Reading a nanobody interface on a DUF4258 protein

A tryptophan on a strand, with a helix running nearby, marks the site considered here. The target was a DUF4258 domain-containing protein from Planctomycetota, and the binder was a nanobody, numbered sequentially along its chain. All structures and changes in binding came from computation, and none was measured.

Target sequence: MATRDEVVGFLSLFKGCLMLERYDVRDREKNRQALIDLDIAPQERREVLLGLEPEDYVAGPKPDDTDHTKDVWEFGTSLEGTEVYVKLRVVKDPNKSTVYRALVWSFHPAEYPMDYPLRGGGS

Starting nanobody: QVQLVETGGGLVQAGGSLRLSCAASGRTFSLLDMAWFRQAPGTEREFVALIDPFDVTNYADSVKGRFVISRDNDKNMAYLQMNSLKSEDTAIYYCGATYFLLGKILRKPSEYKYWGQGTQVTVSS

This is the structural model for those sequences.
């Protein structure tokens, strides 16, 4: 489980990539269907992702369930009453080891309840 | 936690060059601002250079054009290439790290959470 500072660092890097237009959303059926189900355009998804906060953190960095060599960060957010599961990576450009891109691996309605370890009982 | 270890300090003639290295521990190196600070006897720790996760750099005016900061995220390393060294560059050099904050340029020692032990650089005339 990451600390709040680590989550802030990751979100800063991820959002920086989004603002520089250095990001990709994985072409997966769940991701495509999510846009239909949520009735949003890709630009709205980008705005939702830019709005992620440390309190939205679920888990990571951790090995991905389908590719154990790749670390992922998991978040959850709410969109029009639907809880949305978000799985993110920040990766290096394969030709330039210092250039980062954000990869949105998952963005779709949650299939299971999620825990939010950085949400405290305080204000 | 991030542990930092500096290497590469030593004695060098004025006009010479030296390369400092900073090895970092952990899985989150790519999320860190990496910086070098220095401290001469009787002075406060002063900013030298930083490099953020996007390879954006910032330098103190006193070293601009002479020093080059770089990073290698595959090796969890940051480097400071110091060229055209002057006697006033003599100091203990510290590697500092803190998690990247979007829209911020972190030049103050108080903004850095993790520090190495320091490495001495001595420039003889």

Each variant was built on, and compared with, the best design so far, called the working design.

The first variant was Leu31→Gly/Phe100→Ile. Binder Leu31, in CDR1, lay against target Gly9, Phe10, Leu13 and Trp73, while Phe100, in CDR3, covered target Ser12 and Leu13 and made a backbone hydrogen bond to Ser12. The pair was predicted to destabilize the complex greatly. Gly31 only grazed Leu13, and Ile100 kept just the hydrogen bond. Lost nonpolar packing was the likely cause, though neither substitution was isolated.

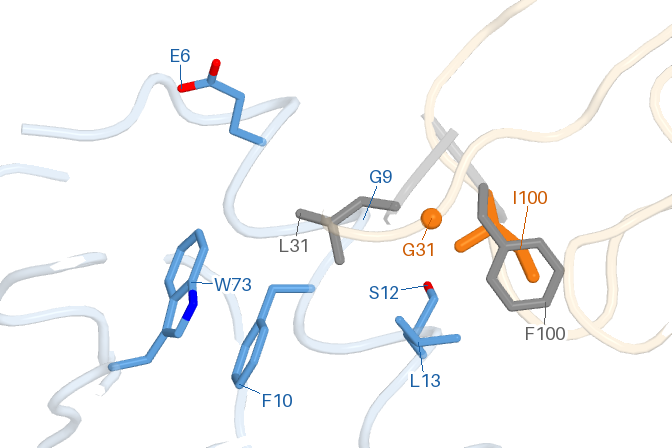
Leu31→Gly/Phe100→Ile near target Phe10, Ser12, Leu13 and Trp73, with old side chains gray, new ones orange and target residues blue. These views use one predicted model apiece and draw its polar contacts as dashes; the text goes by what most predictions agree on, which may be fewer bonds.

Arg27→Val replaced a CDR1 residue that formed a salt bridge with target Asp71. The modelled interface deteriorated. Valine made no lasting contact, so losing the charge pair probably mattered.

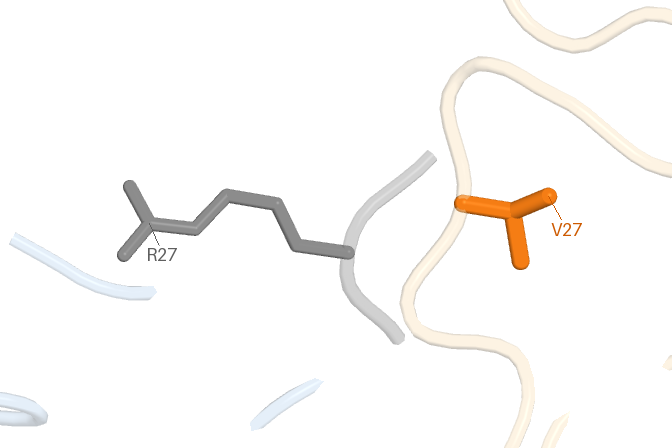
Arg27→Val, with the old binder laid onto the new pose and no target residue close enough to draw.

Phe100→Leu/Leu101→Ala changed the phenylalanine over target Ser12 and Leu13 and its CDR3 neighbour, which brushed target Val8 and Ser12. Predicted stability was essentially unchanged, and the working design stayed. Leu100 lost the backbone hydrogen bond but still covered both residues, and Ala101 remained peripheral. Leucine apparently could supply the nonpolar surface needed at 100.

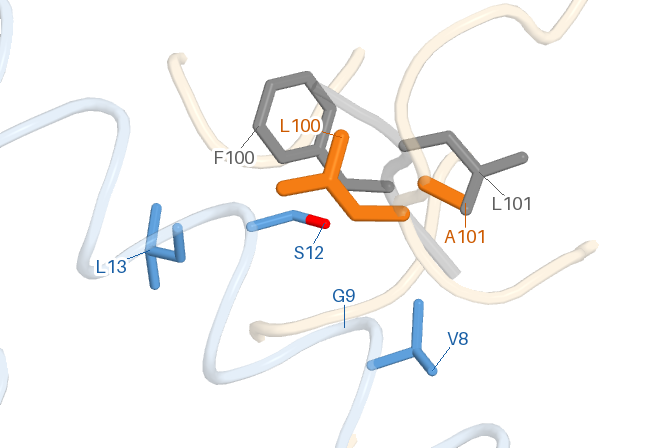
Phe100→Leu/Leu101→Ala beside target Val8, Gly9, Ser12 and Leu13.

In Ser30→Asp/Glu111→Asp, the CDR1 serine had lightly touched target Leu13 and Tyr100, and the CDR3 glutamate had no steady partner. The modelled interface improved, and both substitutions were carried forward. Asp30 formed a salt bridge with target Lys92 and a hydrogen bond to target Tyr100, while binder Asn73 gained backbone hydrogen bonds to target Lys92 and Ser97. Asp111 stayed out of contact, making Asp30 the likelier contributor, though this was not isolated.

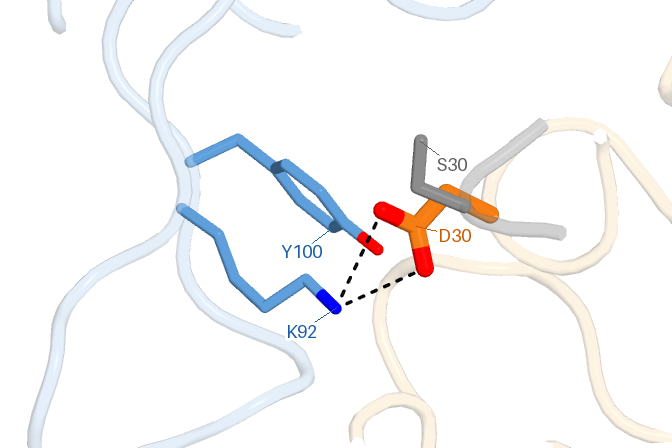
Ser30→Asp beside target Lys92 and Tyr100.

Leu102→Ser altered a CDR3 residue that lay along target Ser12, Lys15, Gly16 and Met19, its backbone bonded to Ser12. A large destabilization was predicted. No reliable pose emerged, which suggested that a small polar side chain could not replace leucine against this helix.

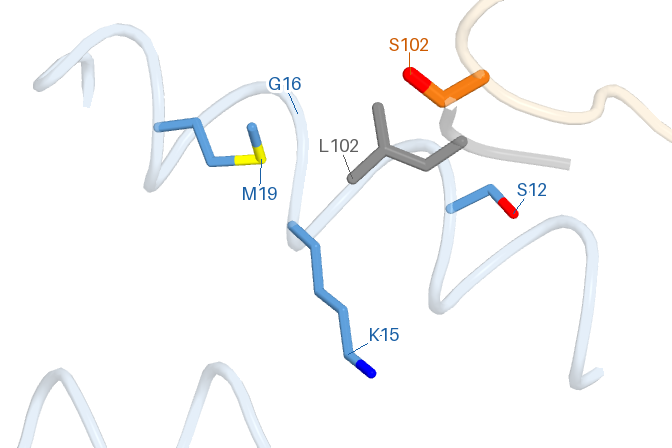
Leu102→Ser with target Ser12, Lys15, Gly16 and Met19.

Next came Leu31→Phe/Pro53→Thr. Binder Leu31 now rested on target Gly9, Phe10 and Leu13, and Pro53, in CDR2, skimmed target Leu13, Thr98 and Tyr100. The modelled interface deteriorated sharply. Phe31 kept leucine's partners and reached target Trp73, and Thr53 met target Tyr100, but binder Phe100 left Leu13 and Leu102 lost its bond to Ser12. The larger ring may have displaced CDR3, or removing proline may have reshaped CDR2.

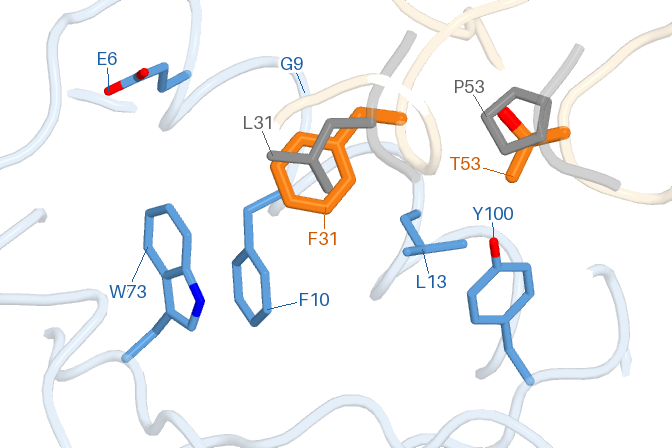
Leu31→Phe/Pro53→Thr among target Phe10, Leu13, Trp73 and Tyr100.

Phe100→Gln changed only the binder ring covering target Ser12 and Leu13. It was predicted to destabilize the complex severely. The nanobody could not be placed with confidence. Since leucine had been tolerated, the position seemed to need nonpolar character more than aromaticity.

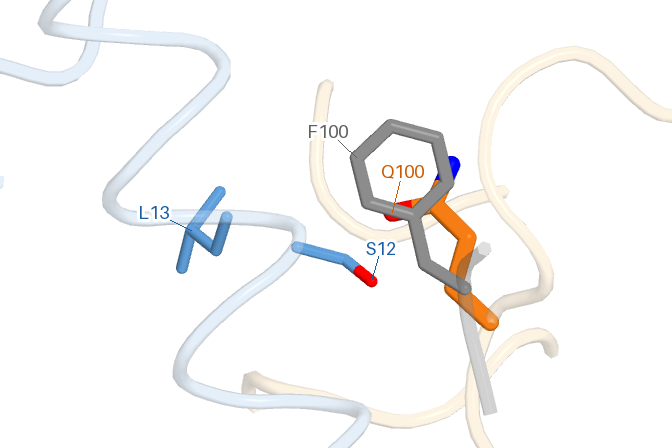
Phe100→Gln with target Ser12 and Leu13.

Leu31→Trp/Phe100→Leu replaced the leucine on target Gly9, Phe10 and Leu13 and the phenylalanine on Ser12 and Leu13. Here the modelled interface deteriorated greatly. Leu100 preserved the old contacts, whereas Trp31 left Phe10 and Leu13, touching target Glu6, Gly9 and Trp73. The indole was probably too large for leucine's place.

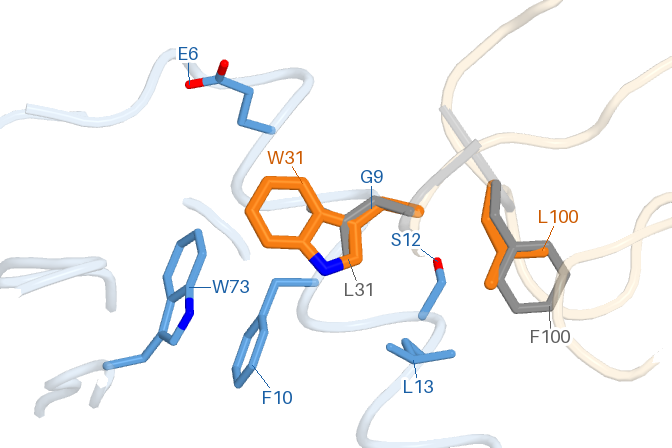
Leu31→Trp/Phe100→Leu near target Glu6, Phe10, Leu13 and Trp73.

Leu101→Ile exchanged isomers at a binder position in light contact with target Val8 and Ser12. This was predicted to stabilize the complex, and Ile101 joined the working design. Its contacts were just as faint, although binder Tyr99 gained a hydrogen bond to target Glu6. The contacts at 101 did not explain the gain.

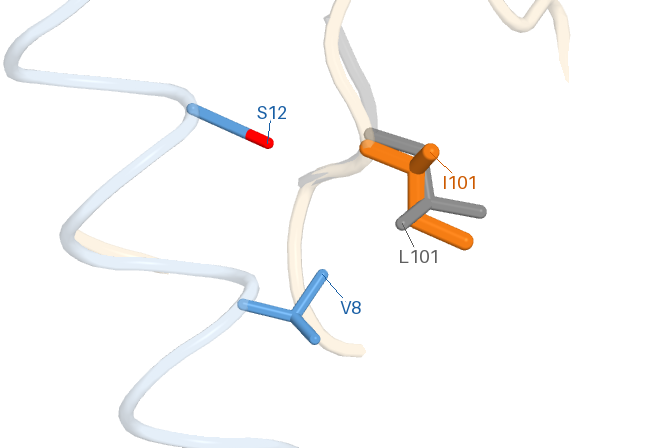
Leu101→Ile beside target Val8 and Ser12.

Asp30→Gln removed the carboxylate that engaged target Lys92 and Tyr100. Destabilization was predicted. Gln30 merely grazed target Leu13 and Tyr100, and binder Asn73 lost its backbone bonds to Lys92 and Ser97. Like serine, neutral glutamine failed to engage the lysine, suggesting that a short acidic side chain anchored this region.

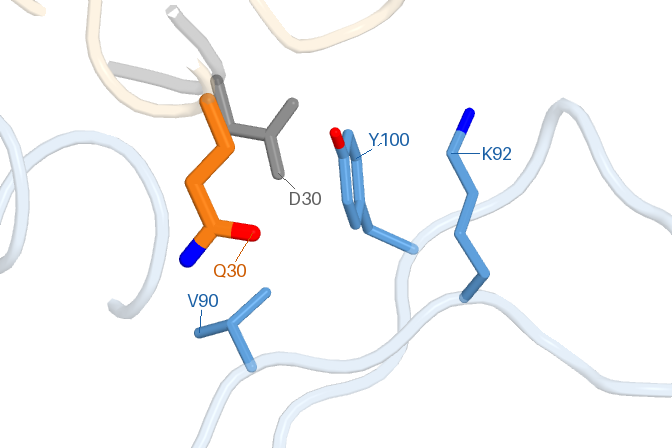
Asp30→Gln with target Val90, Lys92 and Tyr100.

In Phe54→Gln/Phe100→Leu, the CDR2 phenylalanine had spanned target Leu13, Gly16, Cys17, Leu20 and Tyr100, and the CDR3 one Ser12 and Leu13. The modelled interface deteriorated markedly. Gln54 retained only target Leu13 and Tyr100, adding a hydrogen bond to the tyrosine's backbone, and binder Asp30 lost its partners. Leu100 kept its contacts, so uncovering the nonpolar patch at 54 was the likelier cause.

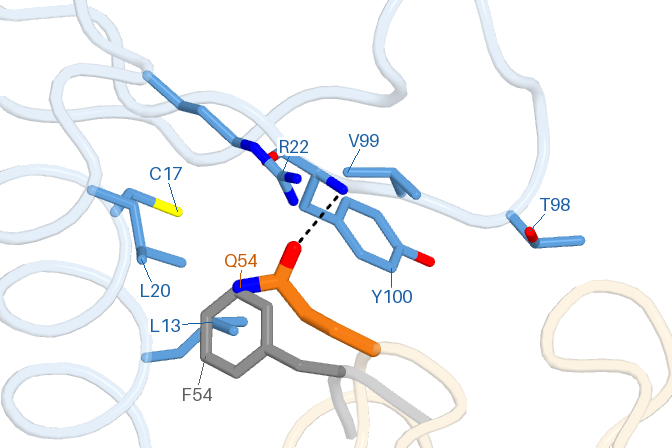
Phe54→Gln near target Leu13, Cys17, Leu20 and Tyr100.

Thr28→Phe/Pro109→Val changed a CDR1 threonine resting on target Glu6 and a CDR3 proline with no steady contact. The complex was predicted to be stabilized, and both substitutions were kept. Phe28 extended from Glu6 to target Pro61 and Trp73, while Val109 remained uninvolved. Binder Tyr99 traded its Glu6 hydrogen bond for contact with target Gly9. Added nonpolar burial at 28 was a plausible reason, though untested alone.

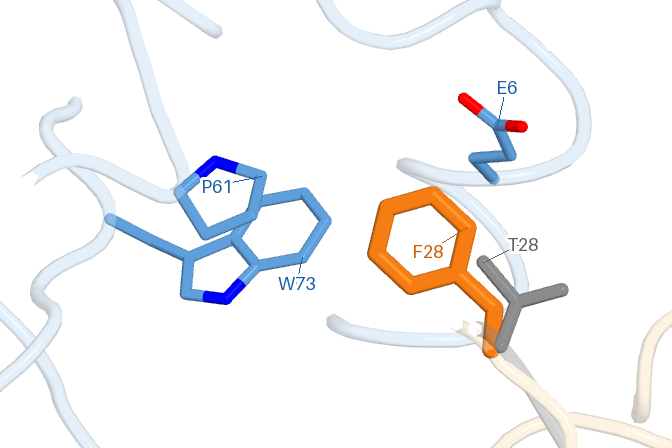
Thr28→Phe against target Glu6, Pro61 and Trp73.

Leu31→Val/Leu102→Gln replaced the binder leucines on target Gly9, Phe10 and Leu13 and on Ser12, Lys15, Gly16 and Met19. A steep deterioration of the modelled interface followed. Val31 reached only Gly9, and Gln102 lost Lys15 and Gly16. Either retreat from the helix could have been responsible.

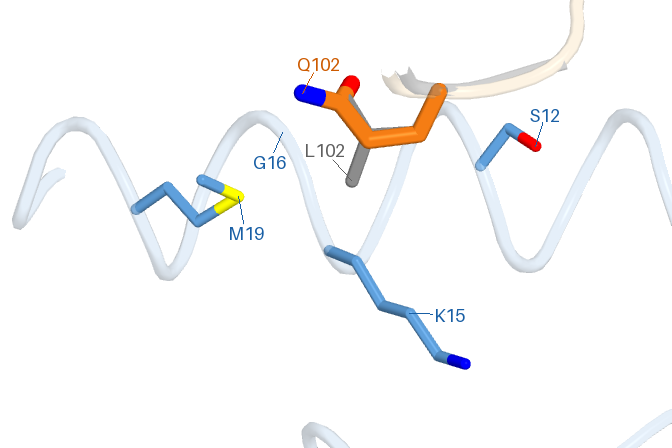
Leu102→Gln with target Ser12, Lys15, Gly16 and Met19.

Phe28→Ile/Phe54→Gln removed the binder rings lying on target Glu6, Pro61 and Trp73 and on Leu13, Gly16, Cys17, Leu20 and Tyr100. Strong destabilization was predicted. Ile28 kept the same partners, but Gln54 again gave up Gly16, Cys17 and Leu20. The repetition pointed toward position 54 without isolating it.

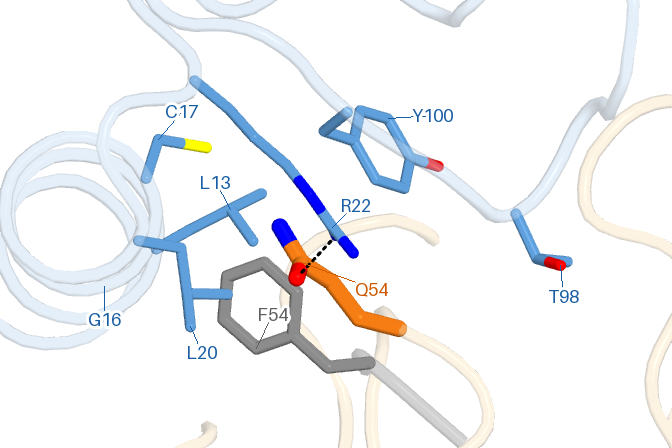
Phe54→Gln near target Leu13, Gly16, Cys17, Leu20 and Tyr100.

Phe100→Asp/Leu102→Asp put charges where CDR3 had covered target Ser12, Leu13, Lys15, Gly16 and Met19. The modelled interface deteriorated drastically. No dependable pose was found. Even with Lys15 nearby, burying carboxylates against this surface was probably too costly.

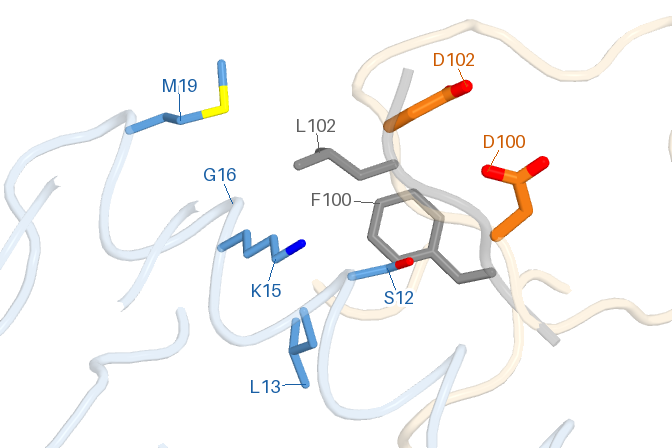
Phe100→Asp/Leu102→Asp with target Ser12, Leu13, Lys15, Gly16 and Met19.

The best design overall carried Thr28→Phe/Ser30→Asp/Leu101→Ile/Pro109→Val/Glu111→Asp. It had a confidently modelled interface and was predicted to form a far more stable complex than the starting nanobody.

Final nanobody: QVQLVETGGGLVQAGGSLRLSCAASGRFFDLLDMAWFRQAPGTEREFVALIDPFDVTNYADSVKGRFVISRDNDKNMAYLQMNSLKSEDTAIYYCGATYFILGKILRKVSDYKYWGQGTQVTVSS

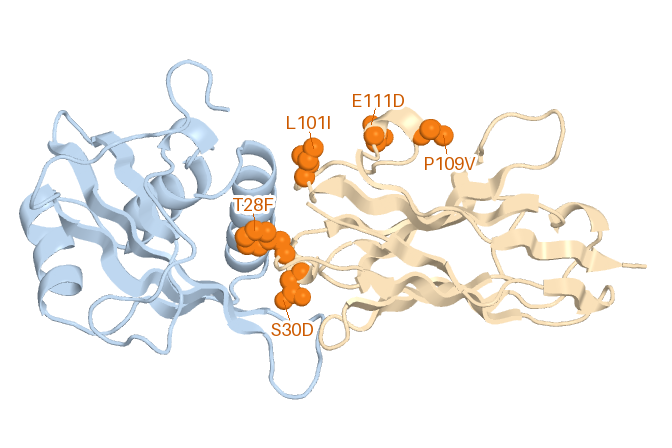
The whole final complex, with the target pale blue, the binder pale orange and side chains that differ from the start as orange spheres.

For this target, the predictions favored nonpolar cover of the helix from Gly9 to Leu20. On the binder, that meant leucine at 31 and 102, phenylalanine at 54, and phenylalanine or leucine at 100. They also favored a large nonpolar residue at 28, reaching target Pro61 and Trp73, aspartate at 30 for target Lys92, and isoleucine at 101. Arginine was preferred to valine at 27, although its salt bridge was absent from the final model. The changes to avoid were polar or charged side chains at 54, 100 and 102, loss of the charge at 30, and smaller or bulkier residues at 31, bearing in mind that 31 and 54 were only ever changed alongside another position.